# Tuning a minibinder against bacterial nitrate reductase

The target was a bacterial nitrate reductase, or possibly one domain of it: MARFFFNRRGQDPDTADASRRLTRDVREILALTEDDGVTVSEIACSHPECGDAETVILIMRLGKRTEAVKVLKPMAQVGLDDLRHALVSAVP

The starting design was a 63-residue minibinder: SNNGDMIAVNGIRKGRPVTVAVVKKKKYYAAIIFDEKGEKEYLEFPAKDFKSLEDVVEYILQQ

Predicted structure:
Amino acid sequence: MARFFFNRRGQDPDTADASRRLTRDVREILALTEDDGVTVSEIACSHPECGDAETVILIMRLGKRTEAVKVLKPMAQVGLDDLRHALVSAVP
Amino acid sequence: SNNGDMIAVNGIRKGRPVTVAVVKKKKYYAAIIFDEKGEKEYLEFPAKDFKSLEDVVEYILQQ
């Protein structure tokens, strides 16, 4: 039996809008195609540099290892500079 | 392509805080574990050995 708390949140309008924006921005920055996947999730964090939440982004290129990056901000606060900085580690 | 096939959680692994993200591929689960410094570990688990994304997370966090 799992003793761990799974912090999955239902969509509120602001989070859903931010998720769509970030997905679009990630696809543009990485020049992803329709064969590639991006998924964005917001989770609670306990890190001092993180406010209330952090953003996890998975990048799934066809035929490549799934990559993940993390930004220590809620989705709504993740800007283009944050994405470009975090996505450096996801460039092949 | 959305959260339907992905889970991400914060937890404790081997006494240390981690973030675990798991996605299901055709024949395996891909897992990425961030440590407290943000360093990443990549693991793969045969899909036939696990019932769900949550099972993979539980397995990782019980190691």

The site lay across the target's β-strands and neighboring loops. It mixed nonpolar side chains, such as Leu58 and Ala68, with polar and charged ones, such as Thr66 and Lys70, and the binder met it mostly with strands of its own. All structures and binding effects described here came from computational prediction, not laboratory measurement.

Each mutant was made from the current lead, meaning the best design so far, and compared with it. Only improvements were carried forward.

## 1. N10I

Asn10, on the binder's first strand, hydrogen-bonded to the backbone of target Ala44. With isoleucine there, the complex was predicted to be looser than with the starting design. Ile10 rested against target Ile43 and Cys45, but its side chain could not form a hydrogen bond, and the new packing apparently did not make up for that.

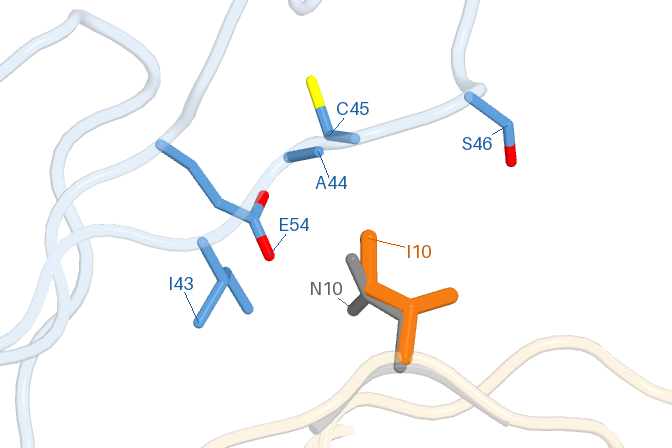
N10I, with the old side chain in gray, the new one in orange, and target residues including Ile43, Ala44 and Cys45 in blue. Throughout, dashed lines are the polar contacts of just the one model drawn; a bond that most other predictions lack is treated as absent in the text.

## 2. V23N + Y42I

Binder Val23 sat against target Leu58 and Thr66, while binder Tyr42 lay along Arg65 and Glu67 and hydrogen-bonded to the latter. Once both substitutions were made, predicted binding became far weaker. No reliable bound arrangement emerged. Putting an amide on a nonpolar patch and removing the tyrosine could each have hurt.

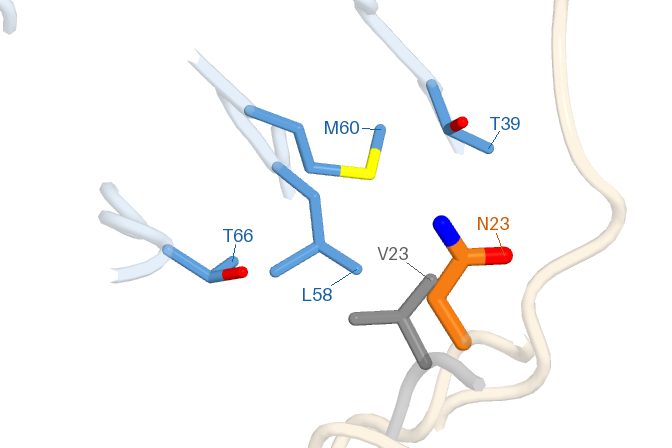
V23N beside target Thr39, Leu58, Met60 and Thr66.

## 3. A30N

Ala30, on the binder's third strand, only grazed target Thr66. The asparagine mutant was predicted to underperform the current lead. Asn30 did gain a hydrogen bond to Thr66, but an amide must shed water to enter an interface, and the bond may not have repaid that cost.

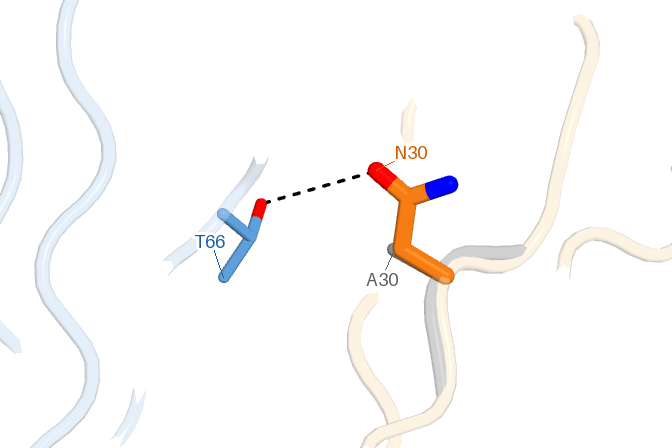
A30N next to target Thr66.

## 4. L61M

Leu61, in the binder's helix, had no lasting contact with the target. Following the change to methionine, the binder was expected to bind about as strongly as before. Met61 and binder Val57 both reached target Phe4, and binder Glu54 formed a salt bridge with target Arg8. These additions, outside the main site, seemed to count for little.

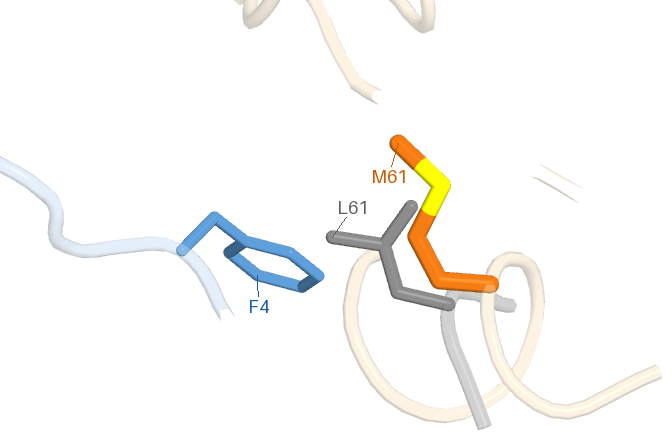
L61M near target Phe4.

## 5. A30Q

Glutamine replaced binder Ala30, the small residue brushing target Thr66. This mutant was predicted to stick less well than the current lead. Gln30 packed against Thr66 and hydrogen-bonded to both its side chain and its backbone. As with asparagine, more contact brought a poorer result, suggesting that a larger polar group was costly here.

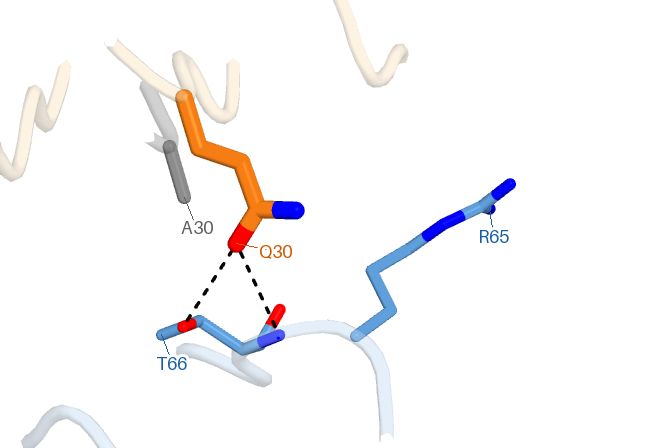
A30Q with target Arg65 and Thr66.

## 6. N10L + Y42T

These substitutions replaced binder Asn10, which bonded to the backbone of target Ala44, and binder Tyr42, which touched Arg65 and Glu67. The modelled complex was far looser than with the current lead, and the binder could not be placed with confidence. Losing Asn10 had already looked harmful in mutant 1, but the share due to Y42T could not be separated.

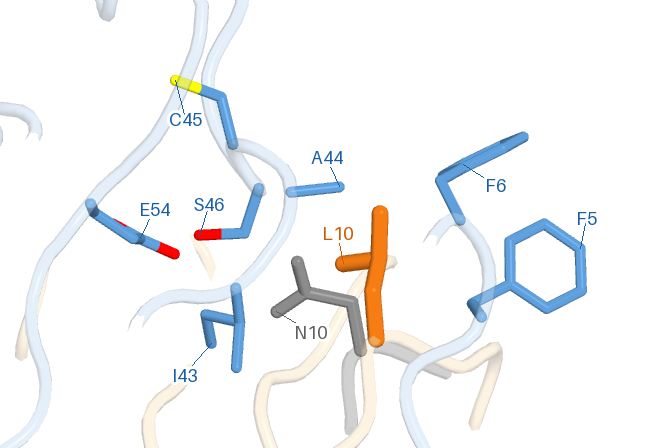
N10L among target residues including Ile43, Ala44, Cys45 and Glu54.

## 7. F34V + E54P

Binder Phe34 covered target Ala68, Val69 and Lys70, whereas the binder's own Glu54 sat in the helix without a steady partner on the target. With both substitutions in place, computed binding was much weaker. The binder's position became uncertain. Valine may have left a gap where the ring had been, proline may have disturbed the helix, or both.

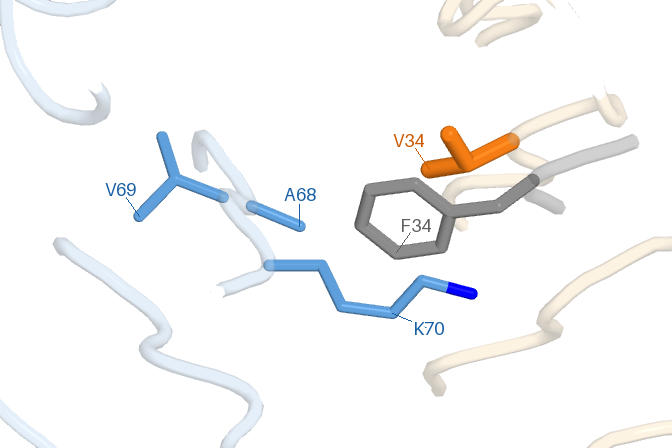
F34V facing target Ala68, Val69 and Lys70.

## 8. F34W

Tryptophan enlarged the binder's Phe34 ring, which lay over target Ala68, Val69 and Lys70. The mutant roughly matched the current lead in predicted binding. Trp34 kept only Ala68 of those partners, while binder Asn3 and Gly4 gained hydrogen bonds to target Val38 and Thr39. The gains and losses may have cancelled.

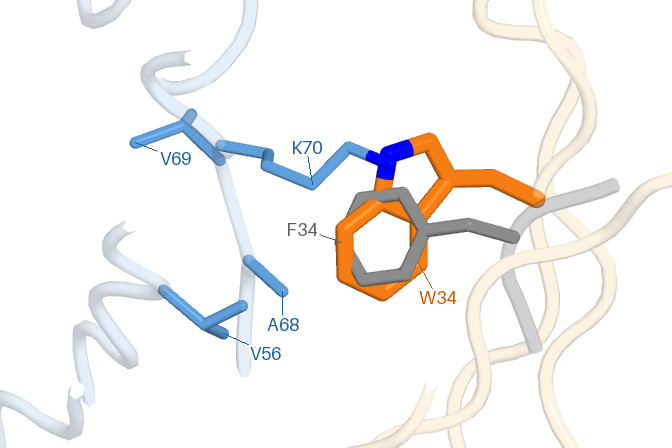
F34W with target Val56, Ala68, Val69 and Lys70.

## 9. I7Q

Ile7, on the binder's first strand, made no consistent target contact. After its replacement by glutamine, predicted binding was about as strong as before. Gln7 found no partner either, which probably explains the tolerance, although neighboring Met6 picked up target Val40.

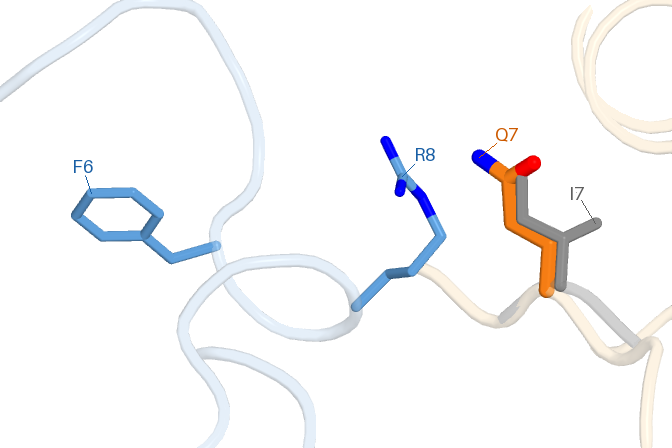
I7Q with target Phe6 and Arg8.

## 10. N3H

Asn3, in the binder's opening loop, lightly touched target Thr39. The histidine mutant was expected to stick about as well as the current lead. His3 remained just as marginal, and binder Met6 again reached target Val40. Swapping polar side chains at so light a contact seemed to matter little.

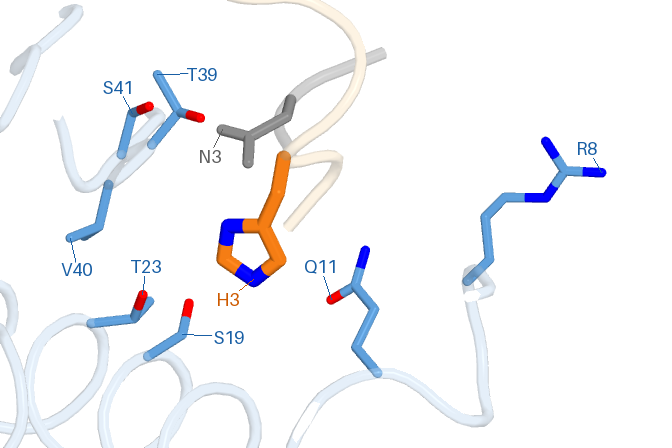
N3H near target residues including Thr39, Val40 and Ser41.

## 11. V57I

Val57, in the binder's helix, did not steadily engage the target. With isoleucine there, the complex was predicted to be about as tight as with the current lead. Ile57 made no lasting contact either, so its extra carbon presumably had nothing to add.

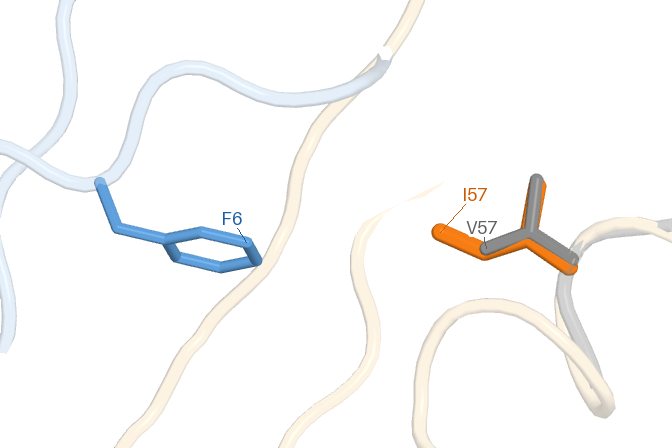
V57I with target Phe6.

## 12. I7M + L61D

Neither Ile7 nor Leu61 of the binder had a regular partner on the target. Once they became methionine and aspartate, the binder was predicted to bind more tightly, and this mutant became the current lead.

Neither new residue made steady contact, but the binder shifted on the target. Its Asn10 gained a hydrogen bond to target Lys70, and its Lys40 traded bonds to target Ala68 and Ser89 for a salt bridge with Glu67. The benefit was probably indirect and could not be assigned to either substitution alone.

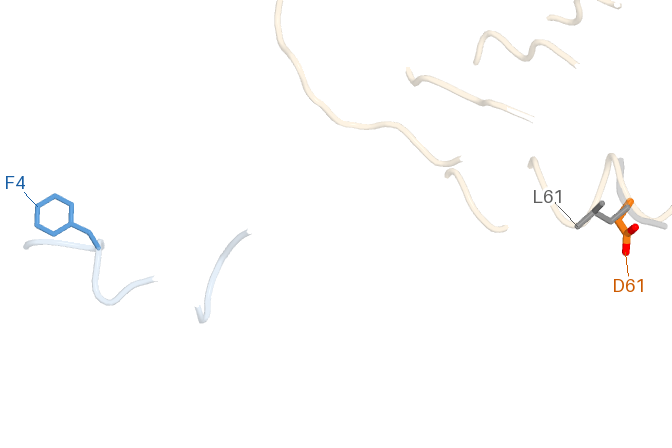
L61D with target Phe4.

## 13. V9I + V23L

In the new lead, binder Val9 skimmed target Ile43, and binder Val23 nestled against Leu58 and Met60. The double mutant was predicted to fall short of the current lead. Ile9 reached target Phe4 and Leu23 kept the valine's partners, but binder Lys25 lost its bond to Thr66 and binder Ile32 came off Ala68. The added bulk may have pried nearby contacts apart.

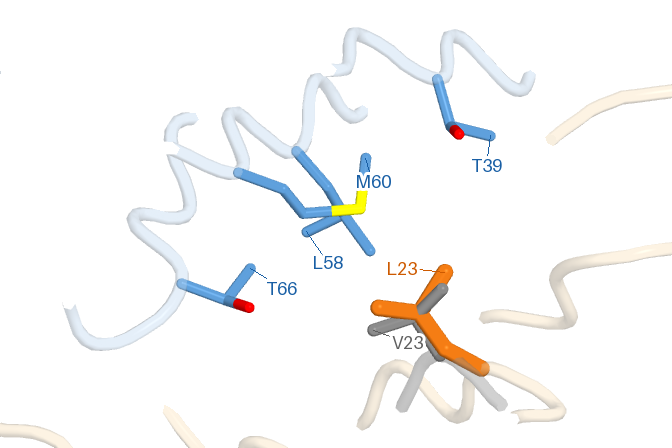
V23L beside target Thr39, Leu58, Met60 and Thr66.

## 14. K25R

Lys25, in a binder loop, leaned on target Met60 and hydrogen-bonded to Thr66. Following the swap to arginine, modelled binding stayed about the same, so the substitution was not kept. Arg25 reproduced the lysine's contacts and apparently offered nothing further in this arrangement.

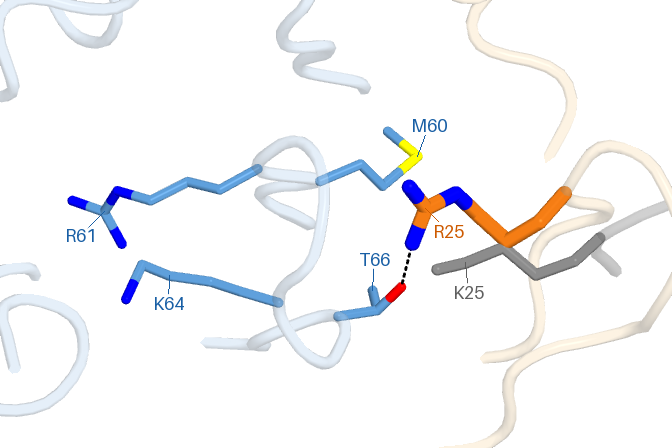
K25R with target Met60, Arg61, Lys64 and Thr66.

## 15. T19V

Thr19, on the binder's second strand, both touched and hydrogen-bonded to target Lys70. The valine mutant was predicted to stick far worse than the current lead. Val19 met target Ile43 instead, the binder shifted, and its Asn10 lost hold of target Ser46, Glu54 and Lys70. Valine has nearly threonine's shape, so the missing hydroxyl had likely been supporting this polar network.

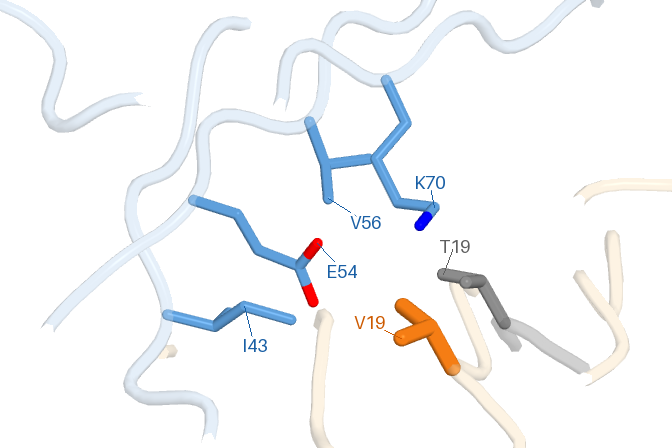
T19V among target Ile43, Glu54, Val56 and Lys70.

## 16. N10D

In the current lead, binder Asn10 touched target Ser46 and hydrogen-bonded to Glu54, Lys70 and the Ala44 backbone. With aspartate there, the predicted complex was far looser. Those contacts vanished, as did the links from binder Lys40 and Tyr42 to target Glu67. Aspartate lacked the amide's hydrogen-bond donor and put a negative charge near target Glu54, so repulsion probably compounded the loss.

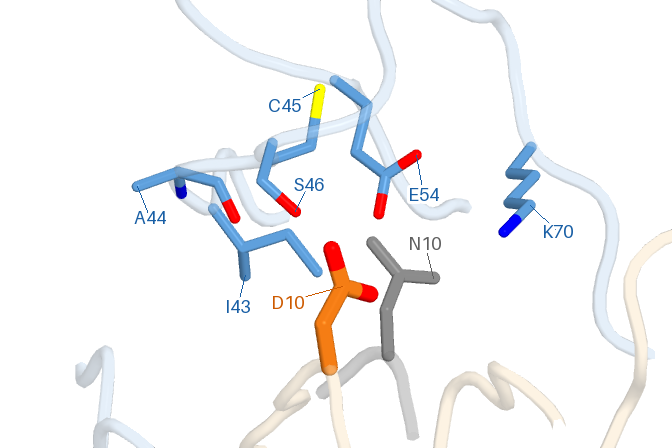
N10D with target residues including Ala44, Ser46, Glu54 and Lys70.

## 17. N2E

Asn2, near the binder's N-terminus, had no stable contact with the target. Once glutamate took its place, the binder was expected to bind much as before. Glu2 also stayed clear of the target, probably too far away for its charge to matter.

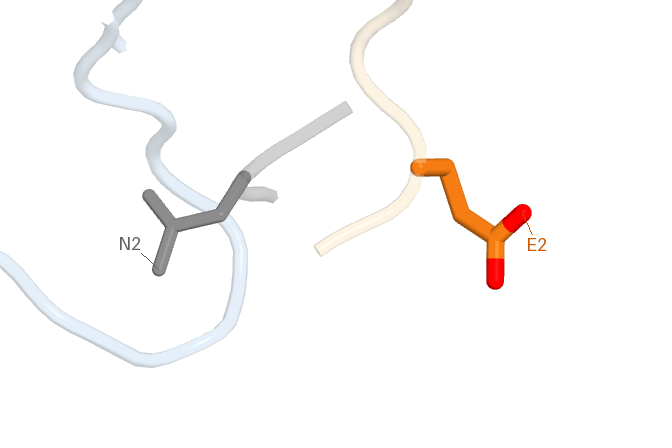
N2E, with the old binder laid onto the new pose and no target residue close enough to draw.

## 18. L43K

Leu43, on the binder's fourth strand, also lacked a steady target partner. The lysine mutant was predicted to outbind the current lead and replaced it.

Lys43 made no lasting contact itself, but the binder moved again. Its Phe34 reached target Val56, its Glu36 met Leu72, and its Glu39 formed a salt bridge with Arg65. Some contacts were lost, including the bond from binder Asn10 to target Lys70. The contacts did not reveal why lysine prompted the move.

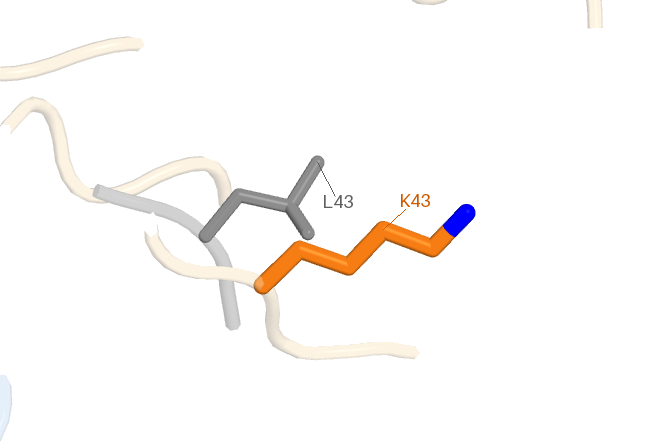
L43K, with no target residue close enough to draw.

## 19. K25R

Arginine again replaced binder Lys25, which in the current lead only hydrogen-bonded to target Thr66. Following the substitution, predicted binding was stronger, and the mutant became the current lead.

Arg25 kept that bond, lay against target Met60 and hydrogen-bonded to the backbones of Arg61 and Lys64. Binder Ser1 and Asn3 also gained hydrogen bonds. Arginine's broad guanidinium group can donate to several acceptors at once, and the shift that came with L43K may have brought this target loop within a reach it lacked in mutant 14.

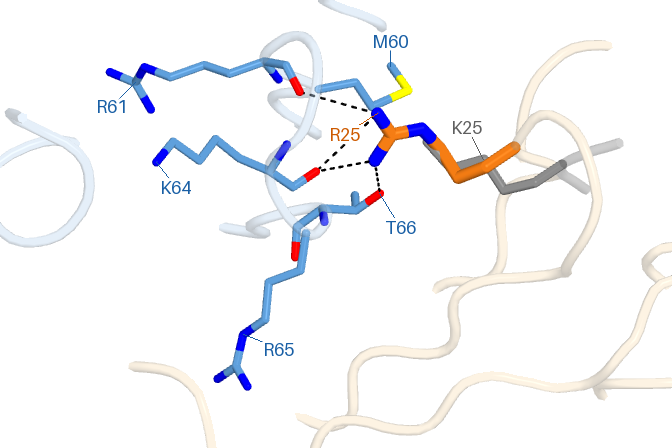
K25R with target Met60, Arg61, Lys64, Arg65 and Thr66.

## The resulting design

The best design carried I7M + K25R + L43K + L61D: SNNGDMMAVNGIRKGRPVTVAVVKRKKYYAAIIFDEKGEKEYKEFPAKDFKSLEDVVEYIDQQ

It was predicted to bind far better than the starting design, with a confidently modelled interface.

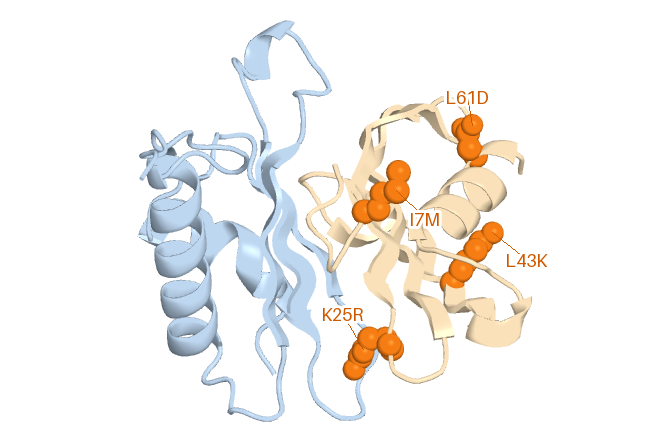
The whole final complex, with the target in pale blue, the binder in pale orange and the side chains that differ from the start as orange spheres.

## What this target wants from a binder

The predictions favored a nonpolar center, with binder Met6, Val23, Ile32 and Phe34 covering the target surface formed by Val56, Leu58, Met60 and Ala68. Position 34 accepted either phenylalanine or tryptophan. Valine looked safest at 23, although its alternatives were only tried alongside other substitutions.

Around that center, they favored specific polar groups on the binder: a neutral amide at 10 for target Ala44 and Glu54, a hydroxyl at 19 for Lys70, and, once L43K was present, arginine at 25 for the loop backbone at Arg61 and Lys64. Binder Glu39 and Tyr42 engaged target Arg65. Substitutions without direct contact, L43K and the pair I7M + L61D, also helped, perhaps by reseating the binder.

The predictions argued against a nonpolar or acidic residue at binder position 10, removing the hydroxyl at 19, and replacing the small Ala30 with an amide, even one that added hydrogen bonds.